Tuning a minibinder against an HTH merR-type domain-containing protein

The target is an HTH merR-type domain-containing protein from Actinomycetota.

Target sequence: MVSPNDGMPSPARAVYAISVAAELAGIGVQTLRLYEQHGLLTPERSAGGTRRYSGDDLTRLHRITALTGEGVNLNAVARILELEDTVARLRAERDRLRGKSE

Starting binder sequence: SKEGMRMLRGDKAEAKELLKKIYARAPGKHKKAVKEIMKLVEKGTQESMVKAIKKVNPLFRAVDPKLRKVRGLISELHKAIINFLTILAQMLQ

Co-folded model of the target and the binder:
């Protein structure tokens, strides 16, 4: 029986089984598992140990498929994603420091 | 919930705005597909948004150079539709 206190909705909350995540991403389940094996995403596990994917995971899958569609191999995809994450963090810190200096 | 409904309306509104920008910039051969996505997003049901994302995926994957200039807008559209579906899935639990 589902409790009415389910908490606030969030795109970060894991909700999708692997088959639904693969369907929404337009890739095969085996491809999604390959991406996971390469460390490109880390889905949460339910209490029963089943993989669950968030909306944020699907957004990341979209970026991964964009890069593989351009012919980027998966090891290079991992490096590009790491760099993109780093740039985002540095830009946020720069903007925070600009707020202080202005 | 009230917060969930606000989030759904926000995601749908953002998707509609992005689609207007994509439509204005997309090459003629892709404009029909963009119009189909616009209709699905306007309908705004779970089923229509799933159909919309399935039509967005091939536009994003197309290596057509003329789509390069809208690739960022297509990525934002994908995110807005996925956020809508993710929030809706949680509200239906």
């Amino acid at each position: 029986m589902v409790s009415p206190n389910d908490g606030m909705p969030s795109p970060a909350r894991a909700v999708y089984a692997i088959s639904v995540a693969a369907e929404l991403a337009g890739i095969g389940v085996q491809t999604l598992r390959l991406y996971e094996q390469h460390g490109l995403l880390t889905p949460e596990r339910s209490a029963g140990g089943t993989r669950r994917y968030s909306g944020d995971d699907l957004t990341r899958l979209h970026r991964i498929t964009a890069l593989t569609g351009e012919g980027v191999n998966l090891n290079a995809v991992a490096r590009i994603l790491e760099l993109e994450d780093t740039v985002a963090r540095l830009r946020a810190e720069r903007d925070r420091l600009r707020g202080k200096s202005e | 919930s009230k917060e969930g409904m606000r989030m759904l309306r926000g995601d749908k509104a953002e998707a509609k705005e992005l689609l207007k920008k994509i439509y204005a910039r997309a090459p003629g051969k892709h404009k029909k597909a963009v119009k189909e996505i616009m209709k699905l997003v306007e309908k705004g049901t779970q089923e229509s948004m799933v159909k919309a994302i399935k039509k967005v995926n091939p536009l994003f994957r197309a290596v057509d150079p003329k789509l390069r200039k809208v690739r960022g807008l297509i990525s934002e559209l994908h995110k807005a539709i996925i956020n809508f579906l993710t929030i809706l899935a949680q509200m239906l639990q």

Every structure and binding outcome here is a computed prediction, with no laboratory measurement behind it.

The first variant, p.Arg61Tyr/p.Leu85Tyr, is a far poorer predicted binder than the starting design. Originally, binder Arg61 in helix 3 hydrogen-bonds to the backbone of target Ala25 and Gly26, while the backbone of binder Leu85 in helix 4 bonds to target Tyr16. A rigid ring may be unable to replace arginine's flexible donor group, but the variant has no reliable pose to inspect. The starting design remains the running best.

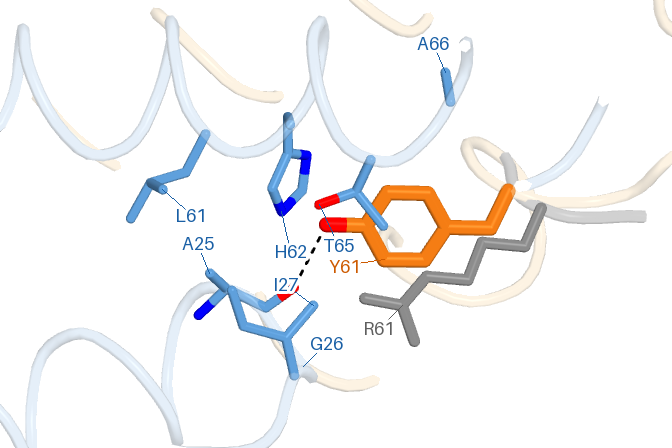
The p.Arg61Tyr site near target Ala25, Gly26 and Ile27, with the old side chain gray, the new one orange and target residues blue. The close-ups each come from a single predicted structure, whose polar contacts are dashed; the discussion ignores those that don't recur across predictions.

With p.Asn83Ser/p.Thr86Ala, predicted affinity falls steeply. In binder helix 4, Asn83 rests against target Pro11, and Thr86 fits among target Pro11, Tyr16 and Gly55, hydrogen-bonding to Tyr16. Shortening both side chains plausibly leaves this patch underfilled, although the variant cannot be placed with confidence and neither mutation can be blamed alone.

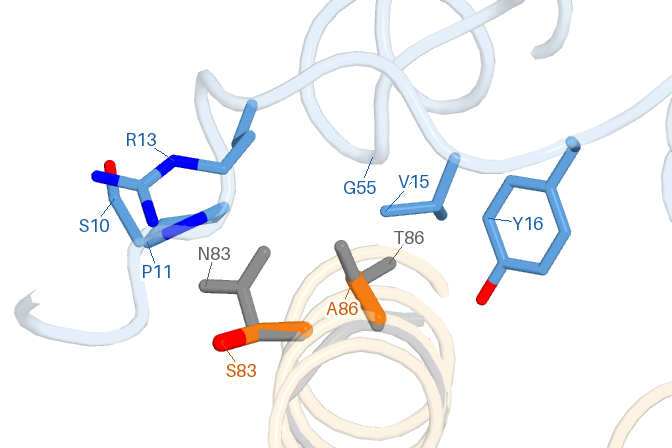
The p.Asn83Ser/p.Thr86Ala variant laid onto the earlier pose, near target Pro11, Tyr16 and Gly55.

The pair p.Asp11Tyr/p.His78Phe is computed to be strongly favorable. Binder His78 in helix 4 meets only target His62, whereas phenylalanine also reaches Leu58 and Thr59, suggesting that a larger, less polar ring suits this helical surface. In helix 1, binder Tyr11 grazes target Pro11, where aspartate had no lasting contact. Binder Ile82 and Ile87 also gain packing against target Leu24 and Pro11, respectively. Both mutations enter the running best, their contributions unresolved.

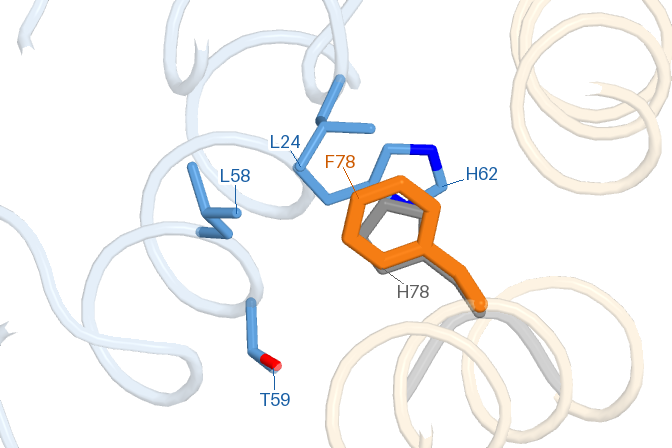
The p.His78Phe site with target Leu24, Leu58, Thr59 and His62.

Predicted affinity decreases sharply for p.Ile53Trp/p.Asn57Glu/p.Gln90Tyr. In the running best, binder Ile53 lies against target Leu24, and binder Asn57 bonds to that residue's backbone. Binder Gln90, late in helix 4, bonds to the backbone of target Ser10 amid Pro9, Arg13 and Val15. No dependable pose emerges, but the large rings may crowd their sites, and glutamate lacks asparagine's hydrogen-bond donor.

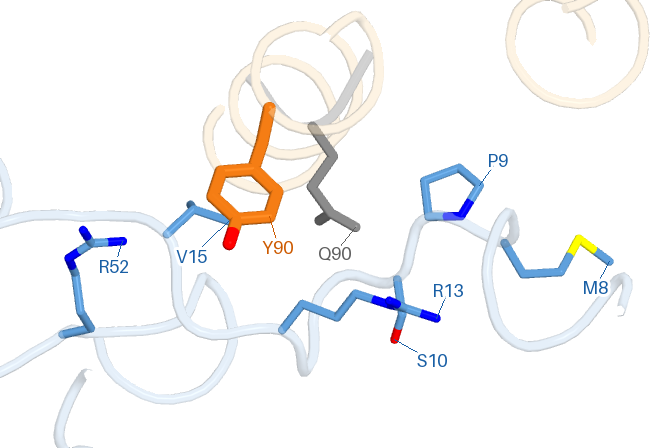
The p.Gln90Tyr mutation laid onto the earlier pose, beside target Pro9, Ser10, Arg13 and Val15.

Introducing p.Lys54Met/p.Lys79Gly is expected to hurt greatly. Binder Lys54 in helix 3 forms a salt bridge with target Glu23, which neutral methionine cannot reproduce. Binder Lys79 leans on target Thr59, and glycine removes that side chain while possibly loosening helix 4. Either effect could explain why the model finds no convincing arrangement.

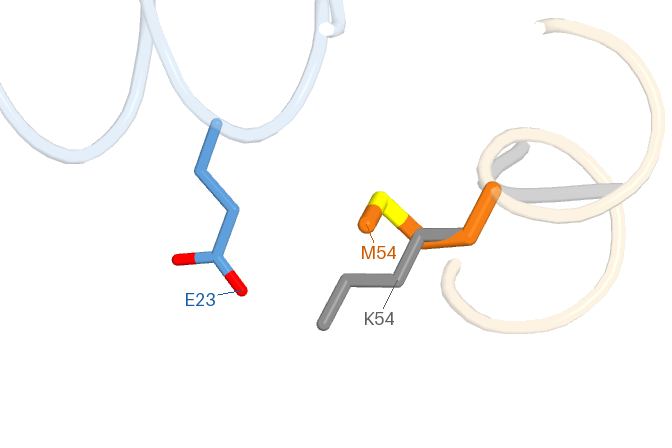
The p.Lys54Met site opposite target Glu23.

For p.Leu67Asp/p.Glu76Gln/p.Phe78Tyr, predicted affinity rises substantially. Binder Tyr78 stays against target His62 and trades contacts with Leu58 and Thr59 for a hydrogen bond to the Leu24 backbone. Binder Ser75 gains a bond to target His62, while binder Val50 loses its packing on target Leu24 and binder Arg61 its bond to target Ala25. Binder positions 67, in a loop, and 76, in helix 4, have no persistent target contact before or after. The new hydroxyl is a tempting explanation, but it is not tested alone. All three mutations carry forward into the running best.

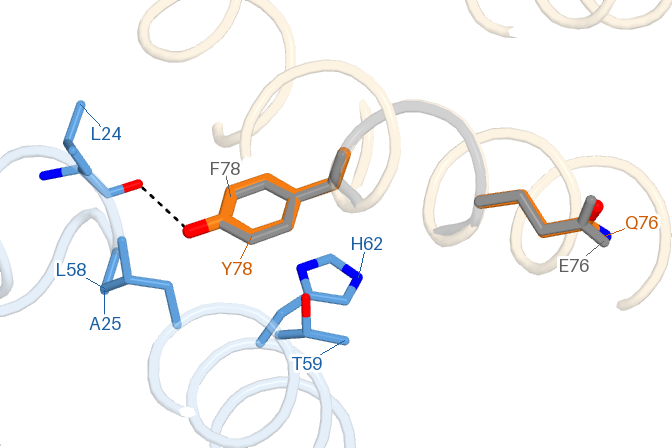
The p.Glu76Gln and p.Phe78Tyr sites with target Leu24, Leu58, Thr59 and His62.

The variant p.Glu3Leu/p.Gly4Ala leaves predicted affinity about the same. Early in binder helix 1, Leu3 contacts target Met8 as glutamate did, and Ala4 skims target Pro9 as glycine did. Binder Ala89 gains packing against target Val15. Extra hydrophobicity at this edge appears to offer little, and the running best is retained.

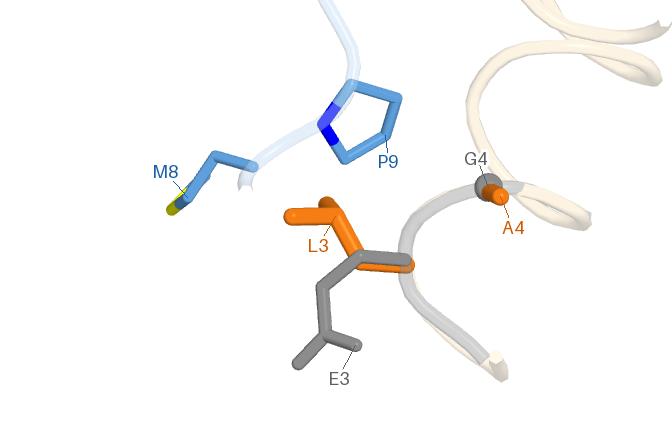
The p.Glu3Leu and p.Gly4Ala sites beside target Met8 and Pro9.

Combining p.Asn57Asp/p.Arg71Lys/p.Ile87Leu gives a much poorer predicted binder. Binder Asp57 loses the bond to the target Leu24 backbone, as expected if the amide was donating to a carbonyl. In helix 4, Lys71 fails to keep arginine's salt bridge with target Glu70, and Leu87 holds target Pro9 but loses Ser10. Binder Glu3, Met7 and Ile53 also lose packing, though Gln90 gains a bond to the target Arg13 backbone. Even conservative substitutions can disturb contacts that depend on exact reach and shape.

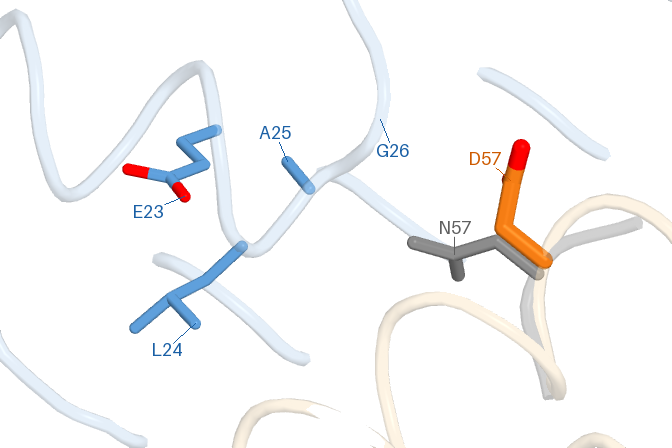
The p.Asn57Asp site with target Glu23, Leu24, Ala25 and Gly26.

The pair p.Ile53Val/p.Thr86Ala is computed to be roughly neutral and is not adopted. Binder Val53 only brushes target Leu24. Binder Ala86 gives up threonine's packing and side-chain hydrogen bond but keeps the backbone bond to target Tyr16. The threonine side chain therefore seems dispensable here. This casts suspicion on p.Asn83Ser in the earlier pairing with p.Thr86Ala, although the background sequence has since changed.

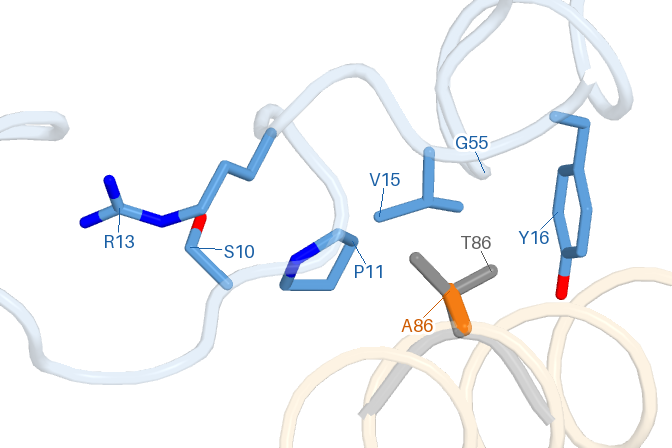
The p.Thr86Ala site among target Pro11, Tyr16 and Gly55.

Predicted affinity falls with p.Lys79Phe/p.Asn83Trp. Both helix 4 positions keep their partners and reach further: binder Phe79 adds target His62 to Thr59, and binder Trp83 adds target Thr59 to Pro11. Meanwhile, binder Met7 parts from target Pro9. The local contacts do not explain the decline, though the added bulk may shift how the binder sits.

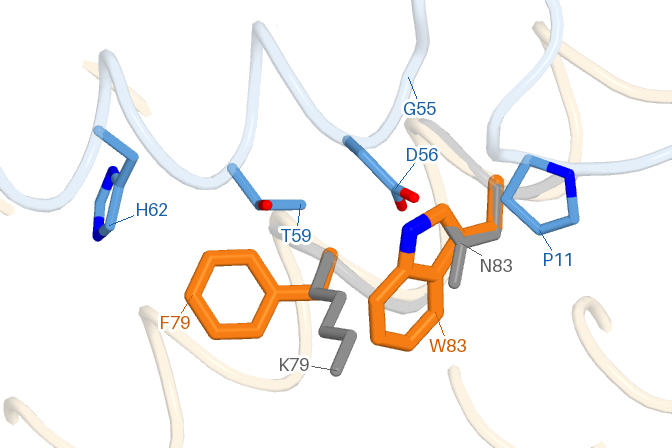
The p.Lys79Phe and p.Asn83Trp sites near target Pro11, Thr59 and His62.

The variant p.Tyr78Leu/p.Ala80Pro/p.Ile82Tyr is computed to be highly unfavorable. Binder Leu78 still touches target His62 but loses the bond to the Leu24 backbone. Binder Tyr82 now bonds there, keeping isoleucine's contacts with target Leu24 and Leu58 and exchanging Gly55 for Thr59. Binder position 80 makes no sustained contact in either form, yet proline lacks the backbone NH that a helix needs. Distortion of helix 4 is thus a plausible cause, inseparable here from the other changes.

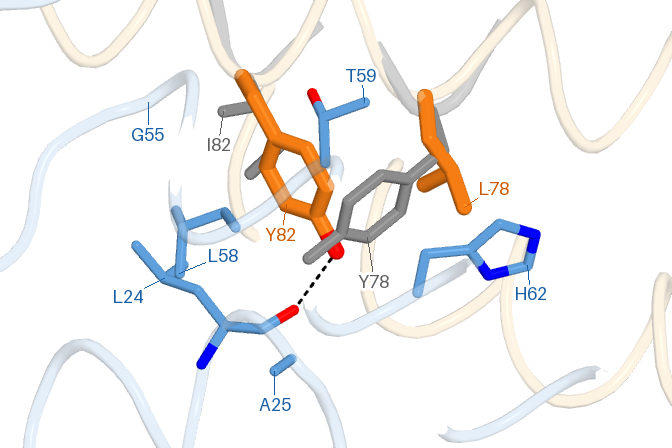
The p.Tyr78Leu and p.Ile82Tyr sites with target Leu24, Gly55, Leu58, Thr59 and His62.

With p.Ile82Phe/p.Thr86Leu/p.Gln90Glu, predicted affinity decreases greatly. The original residues line one face of binder helix 4, running from target Leu24 and Leu58 past Tyr16 to the loop around Ser10. Larger side chains at binder positions 82 and 86 may overfill the space near target Gly55, and glutamate may not sustain glutamine's bond to the target backbone. The pose is too uncertain to check either idea.

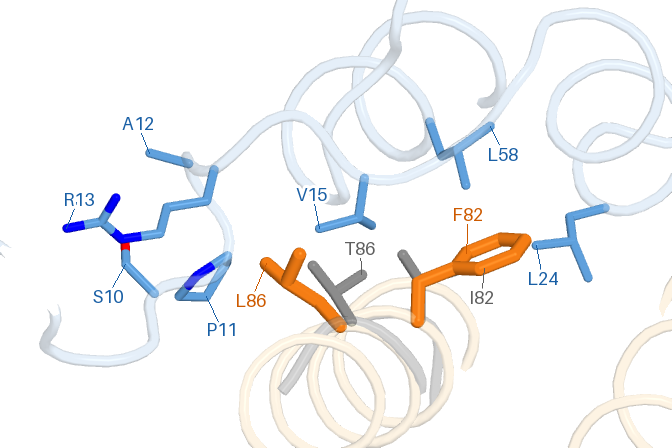
The p.Ile82Phe and p.Thr86Leu mutations laid onto the earlier pose, near target Pro11, Val15, Leu24 and Leu58.

The combination p.Lys54Gly/p.Ala89Leu is expected to hurt severely. Binder Gly54 loses the salt bridge and packing with target Glu23. Binder Ala89 lightly touched target Val15, but Leu89 meets target Leu83 and Glu84, outside the usual site, which points to a changed pose. Both variants lacking binder Lys54 fare badly, suggesting that its charge matters, although each carries another mutation.

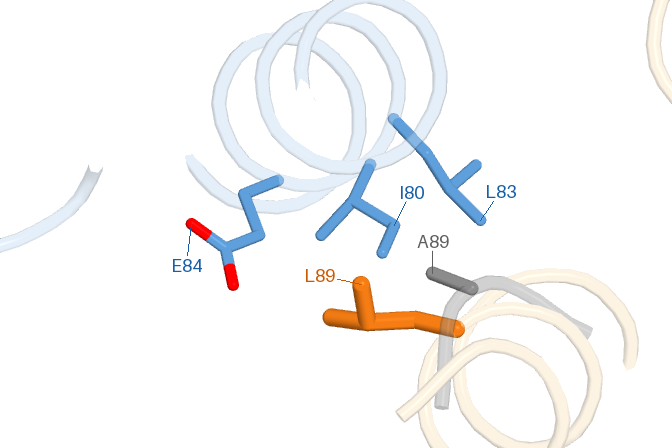
The p.Ala89Leu site near target Ile80, Leu83 and Glu84, with the old binder laid onto the new pose.

Predicted affinity is essentially unchanged by p.Gln46Glu/p.Gln76Glu/p.Tyr78Phe, and the running best stands. Binder Phe78 loses the bond to target Leu24 but lies against Ala25, Leu58 and His62. Binder positions 46 and 76 remain without regular contacts, and Ile53 loses its packing. Undoing two of the three mutations adopted together thus costs little, which weakens the hydroxyl explanation. The remaining one, binder Asp67, may contribute in a way the contacts do not show, but it is never isolated.

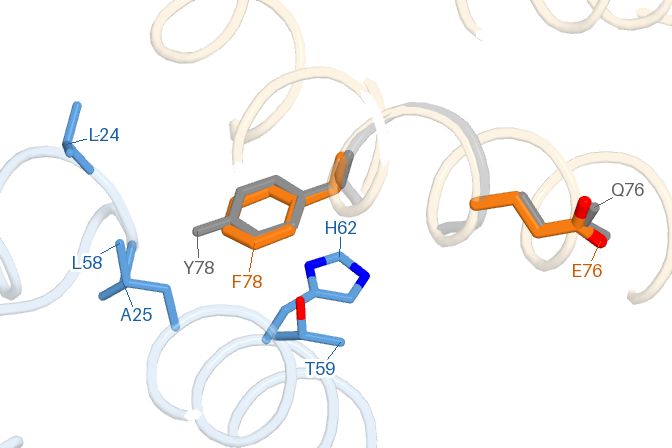
The p.Gln76Glu and p.Tyr78Phe sites with target Leu24, Ala25, Leu58 and His62.

A far poorer predicted binder results from p.Asn57Tyr/p.Phe60Tyr. In helix 3, binder Tyr60 preserves phenylalanine's contacts with target His62 and Ala66. Binder Tyr57, however, touches target Thr65 in place of bonding to the Leu24 backbone, and binder Ile53 also leaves target Leu24. These changes make position 57 the likelier cause, without excluding a cost from the added hydroxyl at 60.

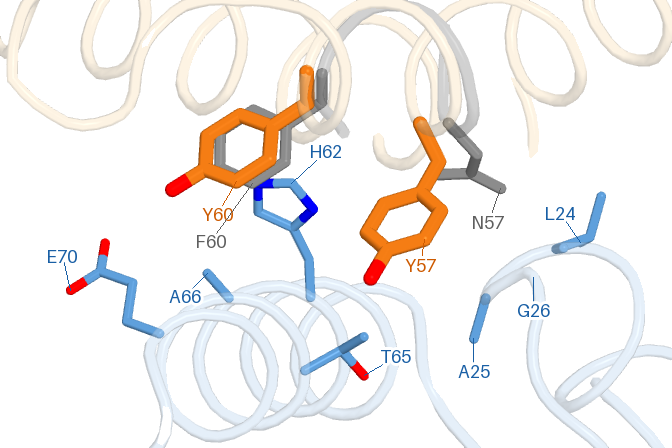
The p.Asn57Tyr and p.Phe60Tyr sites with target Leu24, His62, Thr65 and Ala66.

The variant p.Gly4Asn/p.Asn57Thr/p.Lys79Tyr is computed to be unfavorable. Binder Asn4 sits more fully against target Pro9, and binder Tyr79 reaches target His62 as well as Thr59. Binder Thr57, perhaps too short for the backbone bond, only grazes target Leu24, Ala25 and Gly26, while binder Met7 and Ile53 lose packing. The losses apparently outweigh the additions.

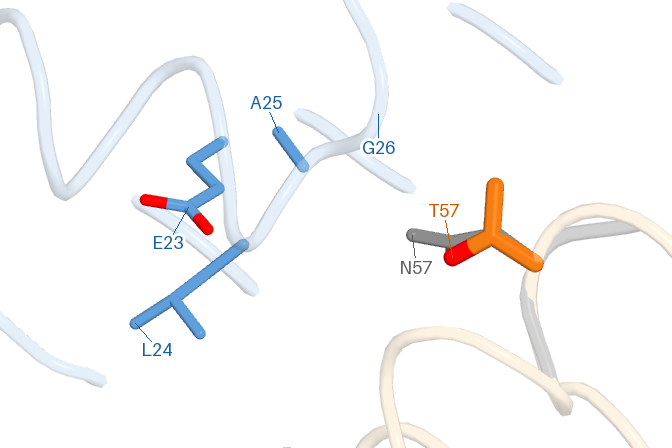
The p.Asn57Thr site beside target Leu24, Ala25 and Gly26.

The overall best design carries p.Asp11Tyr/p.Leu67Asp/p.Glu76Gln/p.His78Tyr. It is a far better predicted binder than the start, with a confidently modelled interface.

Final binder sequence: SKEGMRMLRGYKAEAKELLKKIYARAPGKHKKAVKEIMKLVEKGTQESMVKAIKKVNPLFRAVDPKDRKVRGLISQLYKAIINFLTILAQMLQ

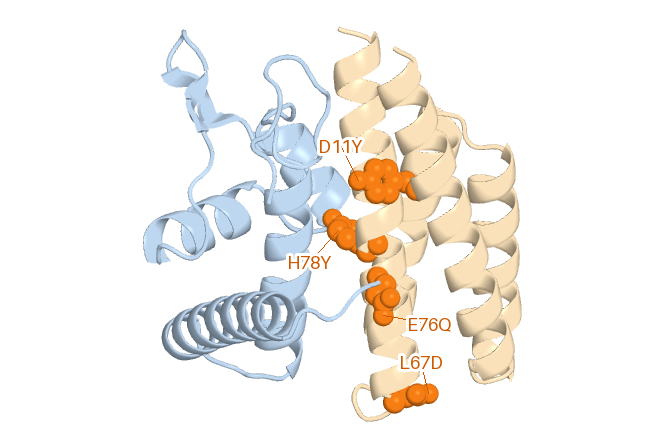
The whole final complex, with the target pale blue, the binder pale orange and side chains that differ from the start as orange spheres.

The predictions favor a binder that presents helices 3 and 4 to the target, with an aromatic residue, phenylalanine or tyrosine, at position 78 against target His62. Around it, the best design keeps binder Phe60 against target His62 and Ala66, and the aliphatic Ile82 against target Leu24, Gly55 and Leu58. The favored polar groups on the binder are the Asn57 and Gln90 amides, facing the target backbone at Leu24 and Ser10, and the positive Lys54 and Arg71, facing target Glu23 and Glu70. Modestly sized side chains at binder positions 83, 86 and 87 suit the target loop around Pro9 and Pro11.

Since every variant combines mutations, these preferences are inferences. Binder positions 3, 4, 53 and 86 tolerate some change. The predictions argue against replacing binder Asn57, removing either salt bridge, putting glycine or proline within the contacting helices, or adding large rings at binder positions 79, 82 and 83, even where those rings touch more of the target.